Sequence changes in an antibody Fv against bacterial ribosomal protein uS17

Target, small ribosomal subunit protein uS17 from Bacteria: MAEPNPPHSQIPPPVPAAYTRGSRKTRTGEVISSSMNKTIVVRTVTRVPHPKFGKIVSQMKKFYVHDEANKAKTGDTVRIMETRPLSKLKRWRLVEIIQK
Starting antibody, heavy-chain and light-chain variable domains, each numbered sequentially: VH: DVQLQESGPSLVKPSQTLSLTCSVTGDSIFSGYGSWIRKFPGNRLEYMGYVLSEDFIFYNPSLKSRISITRDTSKNQYYLDLNSVTTEDTATYYCANFNIYYWGQGTLVTVSA VL: DIVLTQSPATLSVTPGNSVSLSCRASQSVEDSLHWYQQKSHESPRLLIKYSKIRESGIPSRFRGRGRGTRFRLSINSVETEDFGMYFCQQSGDERKTFGGGTKLEIK

Co-folded model of the target and the binder:
């Protein structure tokens, strides 16, 4: 009977503060710019009630998103996930290209 | 041509730490790997968590502080450590890419006295 | 927590007939619902991602639909190779919760 392998770590690393308060936010959107190095601009569309008329309208937001491998291109549909601030405007990371 | 392969002991005693390695060939783990999933007897699947970078980690709250997922990019490997195991941790353990679209072949780990 | 409830738990079918498997989420996951097949002694295999997008190499007899909280996987003209477990899985949050599965077995 073989002994189990020793653990790679005796003590787990501390859980980041985001874990203790909830999961990281994710969004799906379209890449509208991919010309920057390791940075894409992603537009998301959210449907919200109009404050005066109650009808559902579209609300658009833009996010600066880290793309480490420069994989995404303008027009791609992507999944992005909240991360620690990487710069003043860049607080999101590319996690999947859903459609090209 | 990408392959993920789990390795580690098949038998662990209660209260010990379960330690597994995922070896990835055909792609860099930097591209989006680091997931661990387990399947209990009775076909229940549980996502355990991921590591994408040292600052980008998620652990399933059901595992509390018992779990650690780490990586070594120079070896193109990532690791699962599960502390203080009980017989309820007996399962088949899988590594997978971040999105869990591509799975390793799985390794059965039995926790028994 | 997002709970996924699959039904039925077991589905018996004669090869050549068509079936539909159900997955219900306790809260909306929009289209972030994926379907896997797992045969005995094999790893799970992705069939459908984002409710409707068939993975490369998956036969066209597998079709997914749904959005929000109610999702279905259809298999037209079941073949003998299709028997096994089917799981839904959500990626609306990091928990990536799985359903309890539907066993597809020969009648």
């Amino acid at each position: 009977m073989a002994e189990p392998n020793p653990p790679h770590s005796q003590i787990p690393p501390p859980v980041p503060a985001a874990y203790t308060r909830g999961s990281r936010k994710t969004r799906t959107g379209e890449v509208i710019s991919s010309s920057m190095n390791k940075t894409i601009v992603v537009r998301t569309v959210t449907r919200v009630p109009h404050p005066k008329f109650g009808k559902i309208v579209s609300q658009m937001k833009k996010f600066y998103v880290h793309d480490e491998a420069n994989k995404a291109k303008t027009g791609d549909t992507v999944r992005i996930m909240e991360t620690r601030p990487l710069s003043k405007l860049k607080r999101w990371r590319l996690v999947e290209i859903i459609q090209k | 041509d990408v392959q993920l392969q789990e390795s580690g002991p098949s038998l662990v005693k209660p209260s010990q730490t379960l330690s597994l390695t995922c070896s990835v060939t055909g792609d860099s783990i930097f591209s989006g790997y680091g997931s661990w999933i387990r399947k209990f007897p009775g076909n229940r699947l549980e996502y355990m968590g991921y590591v994408l970078s040292e600052d980008f980690i998620f652990y399933n709250p059901s595992l509390k502080s018992r779990i650690s997922i780490t990586r070594d990019t120079s070896k193109n490997q990532y690791y699962l450590d599960l502390n203080s195991v009980t017989t309820e941790d007996t399962a088949t353990y899988y590594c997978a890419n971040f999105n869990i679209y591509y799975w390793g072949q799985g390794t059965l780990v039995t926790v028994s006295a | 927590d997002i709970v996924l409830t699959q039904s039925p738990a077991t589905l018996s079918v004669t090869p050549g007939n068509s079936v539909s498997l159900s997955c219900r989420a306790s809260q909306s996951v929009e289209d972030s619902l994926h379907w896997y097949q797992q045969k005995s002694h094999e790893s799970p295999r992705l069939l459908i991602k984002y409710s409707k997008i068939r993975e490369s190499g998956i036969p066209s007899r597998f079709r997914g639909r749904g959005r929000g909280t109610r999702f279905r996987l259809s298999i037209n003209s079941v073949e003998t190779e299709d028997f096994g477990m089917y799981f839904c899985q959500q990626s609306g949050d990091e928990r990536k919760t799985f359903g309890g599965g539907t066993k597809l077995e020969i009648k």

The structures, contacts and binding effects described here are all computational predictions; none was measured.

1. This design joined heavy-chain F56W, in CDR-H2, to light-chain E94K, in CDR-L3. It ranked far worse in silico than the parent sequence, which was therefore kept. In the parent, heavy-chain Phe56 packed against target Arg24, Met81, Thr83 and Arg93, while light-chain Glu94 formed a salt bridge and a hydrogen bond with Arg24. The new complex had no reliable modelled placement, so its contacts cannot be read. Lys94 would have set a positive charge where a negative one had faced Arg24, a likely contributor, though the two changes were not separated.

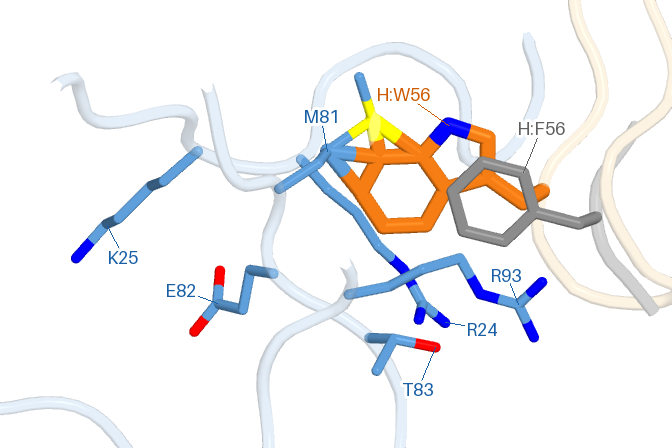
Heavy-chain F56W beside target Arg24, Met81, Thr83 and Arg93, with the old side chain gray, the new one orange and the target blue. Throughout, dashed lines are the polar contacts of just the one model drawn; the text counts only contacts that most of the models share.

2. Here heavy-chain N99Y, in CDR-H3, was combined with light-chain Y50H, in CDR-L2. Predicted binding was greatly reduced, and the parent sequence stayed in place. Heavy-chain Asn99 had only grazed target Val95 and Glu96. Light-chain Tyr50 had done more, hydrogen bonding to Glu96 and packing on Glu96 and Ile98. The model did not settle on a dependable pose for the pair. Loss of the large tyrosine ring beside Ile98 may have hurt, but Tyr99 could equally have been at fault.

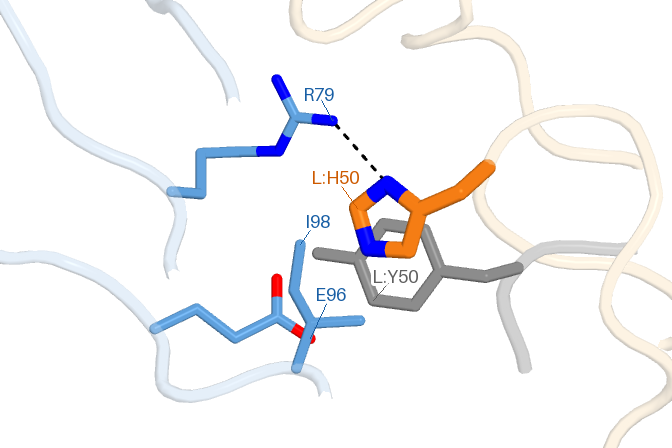
Light-chain Y50H near target Arg79, Glu96 and Ile98.

3. Two CDR-H2 changes, heavy-chain Y50K and Y59F, made up this design. It strongly underperformed the parent sequence in silico and was not carried forward. Tyr50 had hydrogen bonded to target Arg24, whereas Tyr59 had made only slight contact with Pro13 and Tyr19. No trustworthy arrangement was predicted for the variant. A plausible reason is that Lys50 brought a positive charge towards the positively charged Arg24; the share owed to Y59F is unknown.

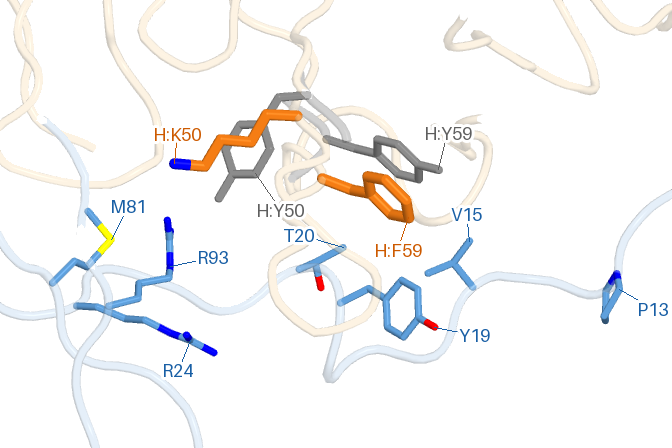
Heavy-chain Y50K and Y59F, with target Arg24, Pro13 and Tyr19 among the residues drawn.

4. The changes were heavy-chain Y33F, in CDR-H1, and heavy-chain I57T, in CDR-H2. Predicted binding was improved, and this design became the new parent sequence. Tyr33 had made no steady contact with the target, but Phe33 packed on Met81, Arg93 and Val95. Residue 57 kept its backbone hydrogen bond to Arg24 despite its new side chain. Heavy-chain Ser31 also gained packing on Glu68 and Leu52 on Arg93, while light-chain Ser91 lost a backbone hydrogen bond to Arg79. The less polar ring of Phe33 probably suited Met81 and Val95, although I57T was never tested apart from it.

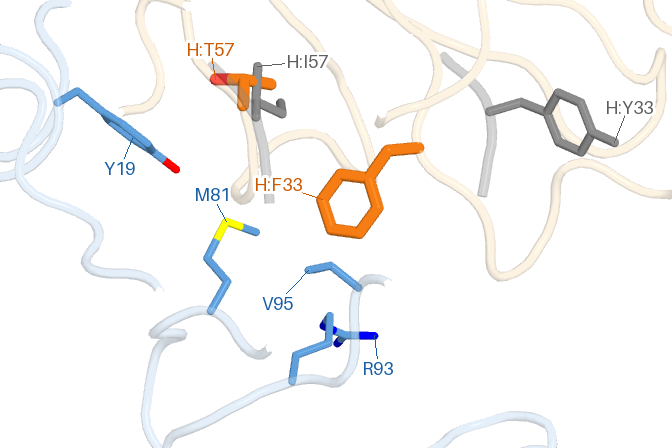
Heavy-chain Y33F and I57T near target Tyr19, Met81, Arg93 and Val95.

5. Three changes were made together: heavy-chain F56V and F58V, both in CDR-H2, and light-chain G92A, in CDR-L3. The design ranked far worse than the parent sequence, which remained the basis for further work. Only Phe56 had held substantial contacts, packing on target Arg24, Met81, Thr83 and Arg93. Phe58 had no steady contact in this parent, and light-chain Gly92 merely brushed Thr26. With no confidently modelled complex, the new contacts are unknown. The smaller Val56 probably covered less of the target surface, but that need not be the whole explanation.

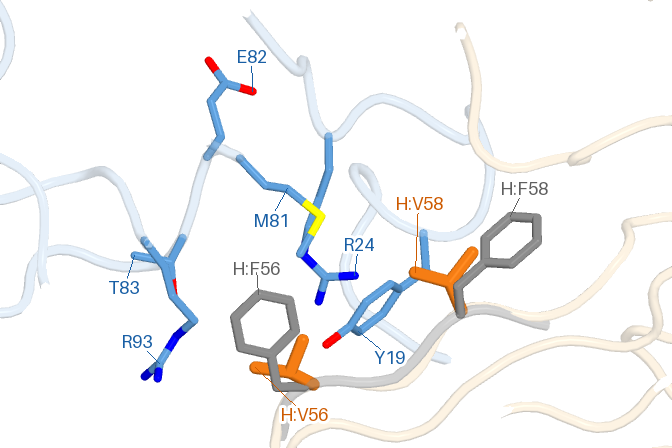
Heavy-chain F56V and F58V laid onto the earlier design's pose, near target Tyr19, Arg24, Met81 and Arg93.

6. This design carried heavy-chain F56D, in CDR-H2, with light-chain S32A, in CDR-L1, and light-chain D93T, in CDR-L3. It outperformed the parent sequence in silico and replaced it. Asp56 gave up the packing made by Phe56 and formed salt bridges with target Arg24 and Arg84. Ala32 still only skimmed Arg79, and Thr93 lay lightly against Ser23, Arg24 and Thr26. Elsewhere, light-chain Lys49 gained a salt bridge with Glu96, while heavy-chain Phe33 lost its packing on Met81. A negative side chain among arginines offers a reasonable explanation, but the improvement belongs to the three changes jointly.

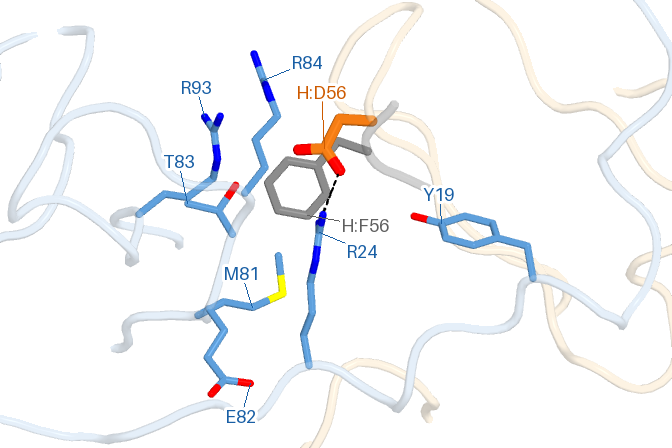
Heavy-chain F56D near target Arg24, Met81, Arg84 and Arg93.

7. Light-chain G92I and E94Y altered two nearby positions in CDR-L3. Predicted binding fell sharply, and the parent sequence was retained. Gly92 had supplied a backbone hydrogen bond to target Thr26. Glu94 had paired with Arg21 in a salt bridge, packed on Ser23 and Arg24, and hydrogen bonded to the backbone of Arg24. The variant's pose was too uncertain to show what replaced these contacts. Tyr94 carried no negative charge to pair with Arg21, which may account for part of the loss.

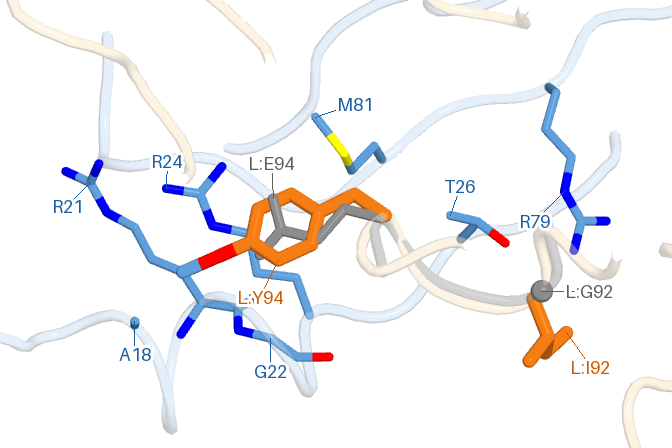
Light-chain G92I and E94Y near target Arg21, Arg24, Thr26 and Arg79.

8. Heavy-chain Y50H, in CDR-H2, was tried with heavy-chain F98R and Y101A, both in CDR-H3. The design was predicted to bind far less well than the parent sequence and was set aside. Tyr50 lost its hydrogen bond to target Arg24, Phe98 its packing on Met81 and Val95, and Tyr101 its hydrogen bond and packing at Glu96. His50 and Ala101 made no steady contacts. Arg98 lay close to Lys71, and this meeting of like charges probably counted against the design. Heavy-chain Asn99 gained a hydrogen bond to Glu96, evidently too little to compensate.

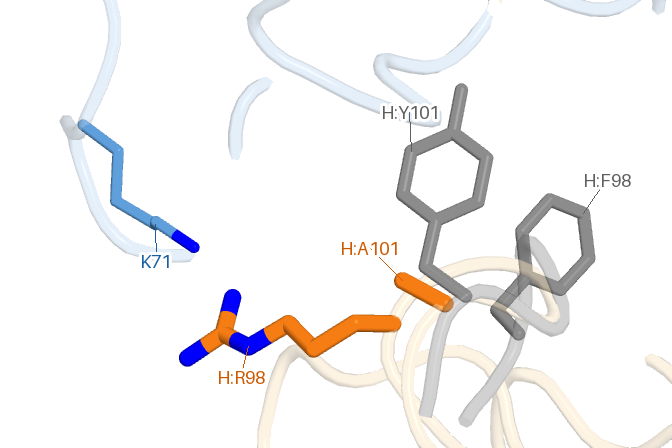
Heavy-chain F98R and Y101A near target Lys71, with the old binder laid onto the new pose.

9. The changes were heavy-chain L52G, in CDR-H2, light-chain D31S, in CDR-L1, and light-chain Y50I, in CDR-L2. Together they ranked far worse in silico, leaving the parent sequence unchanged. Leu52 had packed on target Arg93. Light-chain Tyr50 had packed on Arg79, Glu96 and Ile98 and hydrogen bonded to Glu96; Asp31 had only glanced against Thr28 and Arg79. No new contacts could be assigned with confidence. Ile50 could not have replaced the tyrosine side chain's hydrogen bond, one likely cost among three untested separately.

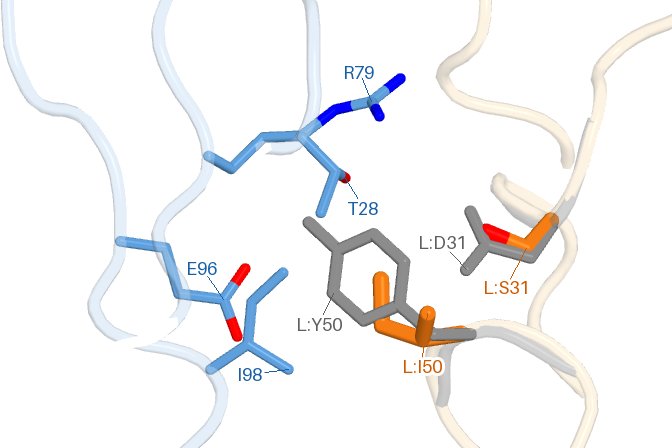
Light-chain D31S and Y50I laid onto the earlier design's pose, near target Thr28, Arg79, Glu96 and Ile98.

10. Heavy-chain F98T, in CDR-H3, was paired with light-chain S91V, in CDR-L3. This design underperformed the parent sequence in silico, by a plain rather than a large margin, and was not adopted. Thr98 kept packing on target Val95 but lost Met81. Val91 no longer made the backbone hydrogen bonds that Ser91 had formed with Thr26 and Arg79. Heavy-chain Phe33 regained Met81, but Tyr50 lost its hydrogen bond to Arg24. Thr98, smaller than phenylalanine and not aromatic, was probably a poorer match for Met81, though S91V may also have contributed.

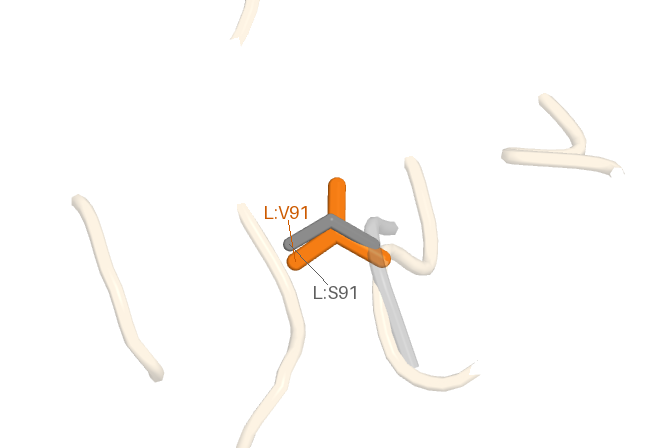
Light-chain S91V, with no target residue close enough to be drawn.

11. This design brought together heavy-chain Y59T, in CDR-H2, heavy-chain F98Y, in CDR-H3, and light-chain S91R, in CDR-L3. Its predicted binding was much weaker, so the parent sequence held its place. Residue 59 had no steady target contact before or after. Tyr98 retained packing on Val95 but not on Met81, and Arg91 replaced two backbone hydrogen bonds with faint contacts to Thr26, Arg79 and Glu96. Light-chain Lys49 also lost its salt bridge with Glu96. The added positive charge near Arg79 may have been unfavorable, but the three effects cannot be divided.

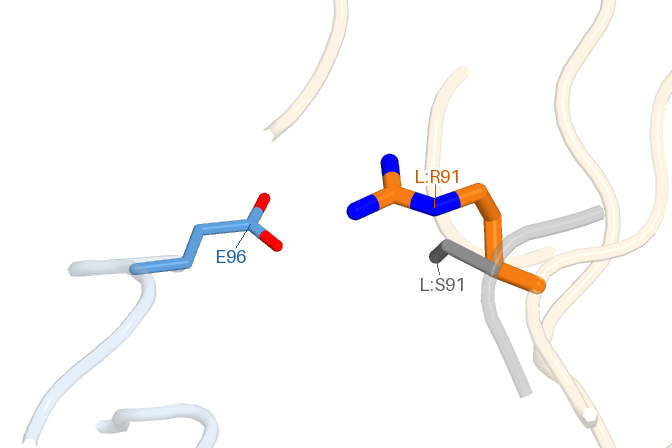
Light-chain S91R near target Glu96.

12. Heavy-chain D56R, in CDR-H2, accompanied light-chain D31N, in CDR-L1, and light-chain Y50I, in CDR-L2. The design ranked far below the parent sequence, which was kept. Asp56 had formed salt bridges with target Arg24 and Arg84, and light-chain Tyr50 had packed on Arg79, Glu96 and Ile98 while hydrogen bonding to Glu96. Asp31 had made only marginal contact. The modelled complex was not dependable enough to reveal the new contacts. Arg56 would have placed like charge near two arginines, a probable penalty, with Y50I a further possible cause.

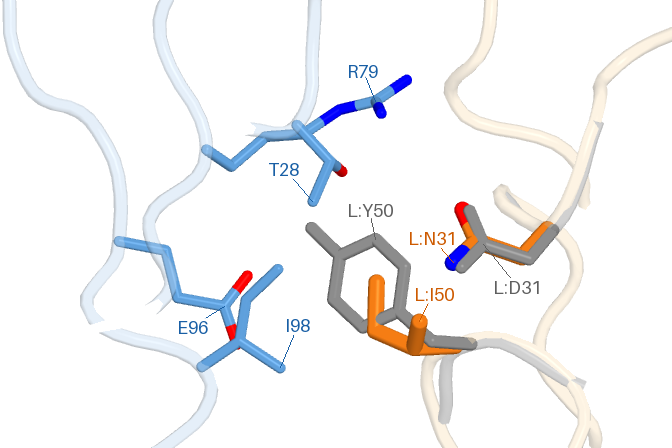
Light-chain D31N and Y50I laid onto the earlier design's pose, near target Thr28, Arg79, Glu96 and Ile98.

13. Heavy-chain F98W, in CDR-H3, was introduced with light-chain G92D, in CDR-L3. The pair was predicted to improve binding and supplied the new parent sequence. Trp98 preserved the packing on target Met81 and Val95. Asp92 kept the backbone hydrogen bonding to Thr26 and added packing and a salt bridge with Lys25. Heavy-chain Phe33 regained Met81, and Asn99 packed on Glu96, although the salt bridges from heavy-chain Asp56 to Arg84 and light-chain Lys49 to Glu96 disappeared. The new charge pairing at Lys25 probably helped, but the contribution of Trp98 was not isolated.

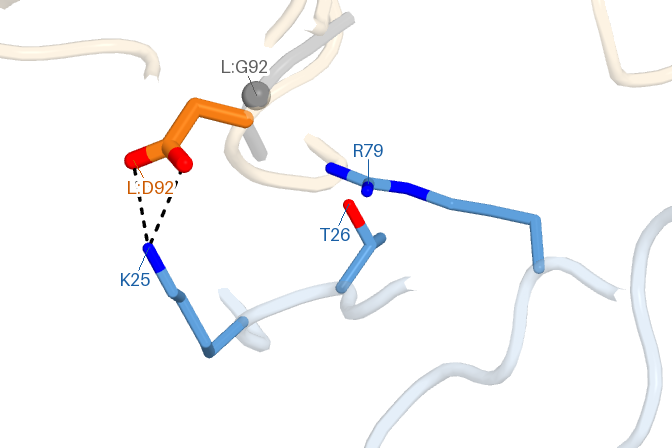
Light-chain G92D near target Lys25, Thr26 and Arg79.

14. Heavy-chain W98F, in CDR-H3, was combined with light-chain Y50K, in CDR-L2. Binding was predicted to be severely impaired, and the parent sequence was not replaced. Phe98 still packed on target Met81 and Val95, as it had in earlier parents. Lys50, however, packed on Thr28 and Ile98 and lost the tyrosine's contacts with Arg79 and Glu96. Heavy-chain Phe33 and Asn99 also lost packing on Met81 and Glu96. The missing tyrosine ring seems the likelier main cause, since Phe98 had served earlier parents, but the pairing leaves some doubt.

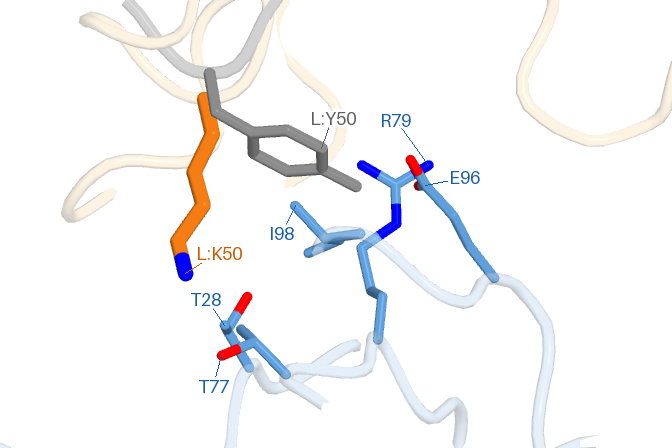
Light-chain Y50K near target Thr28, Arg79, Glu96 and Ile98.

15. This design contained heavy-chain T57Y, in CDR-H2, and heavy-chain Y101H, in CDR-H3. Predicted binding was essentially unchanged, and the parent sequence was kept. Residue 57 maintained its backbone hydrogen bond to target Arg21 with either side chain. His101 lost both the hydrogen bond and the packing that Tyr101 had made at Glu96, while heavy-chain Asn99 gained a hydrogen bond to that same residue. Heavy-chain Tyr50 lost its bond to Arg24, and light-chain Lys49 gained one to the backbone of Ile98. These gains and losses may have roughly balanced.

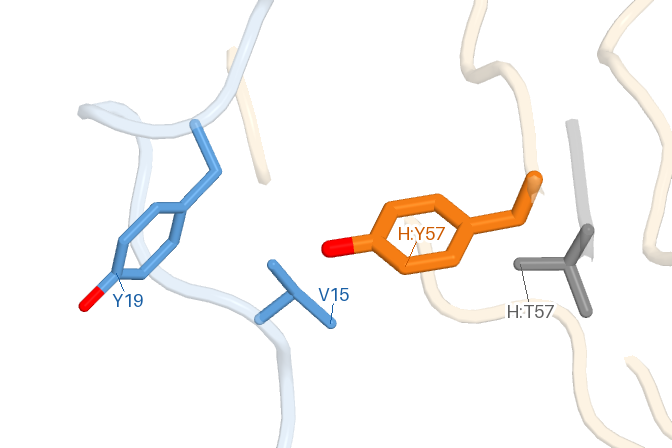
Heavy-chain T57Y near target Val15 and Tyr19.

16. Heavy-chain L52T, in CDR-H2, was joined to light-chain T93I, in CDR-L3. The design ranked far worse than the parent sequence and was not carried forward. Leu52 had packed on target Arg93, while Thr93 had lain loosely beside Ser23, Arg24, Lys25 and Thr26. No firm pose emerged for the new pair. The shorter, more polar Thr52 may have packed less well on Arg93, but the contacts do not show whether it or Ile93 did the greater harm.

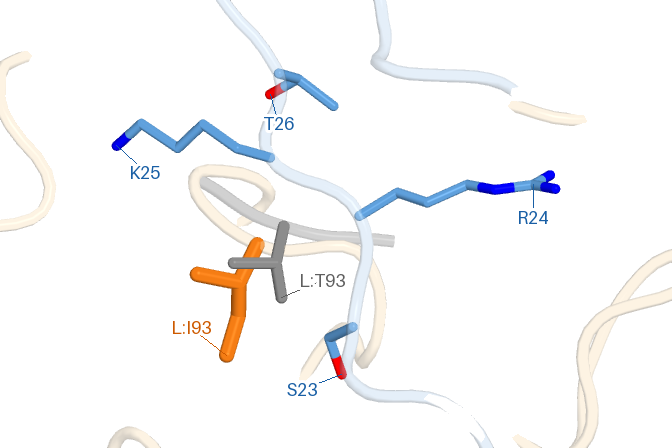
Light-chain T93I laid onto the earlier design's pose, near target Ser23, Arg24, Lys25 and Thr26.

The best design overall was the one from paragraph 13, predicted to bind far better than the starting antibody: VH: DVQLQESGPSLVKPSQTLSLTCSVTGDSIFSGFGSWIRKFPGNRLEYMGYVLSEDDTFYNPSLKSRISITRDTSKNQYYLDLNSVTTEDTATYYCANWNIYYWGQGTLVTVSA VL: DIVLTQSPATLSVTPGNSVSLSCRASQSVEDALHWYQQKSHESPRLLIKYSKIRESGIPSRFRGRGRGTRFRLSINSVETEDFGMYFCQQSDTERKTFGGGTKLEIK

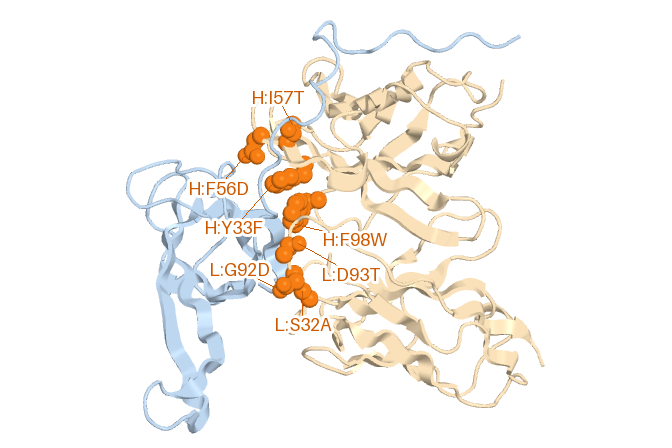
The whole final complex, with the target pale blue, the binder pale orange and the side chains that differ from the start shown as orange spheres.

What this target wants from a binder

The predictions favor acidic side chains facing the target's basic patch. In the final design, heavy-chain Asp56 paired with Arg24 and Arg93, light-chain Glu94 with Arg21, and light-chain Asp92 with Lys25. Positive replacements at heavy-chain 56 and light-chain 94 appeared only in designs that ranked far worse, though always with other changes.

Beside this patch, Met81 and Val95 favor broad, largely nonpolar contact. Heavy-chain Phe33 and either Phe or Trp at 98 supplied it; Thr, Tyr and Arg at 98 all came in poorer designs. Leu52 packed on Arg93, and the designs that replaced it with Gly or Thr fared badly. Light-chain Tyr50 looks especially worth keeping, as His, Ile and Lys each accompanied a large predicted loss. Light-chain Ser91 is also best left alone, since its backbone met Thr26 and both replacements ranked worse.

Other positions seem more forgiving. Heavy-chain 57 bonded through its backbone whether it was Ile, Thr or Tyr, and His at heavy-chain 101 cost nothing overall when paired with T57Y. Framework residues, notably heavy-chain Tyr79 and Asp81, held the target's Pro7 to Ser9 stretch but were never varied, so their importance remains untested. The main things to avoid are added positive charge near the arginines and lysines, and loss of the aromatic side chains at light-chain 50 and heavy-chain 98.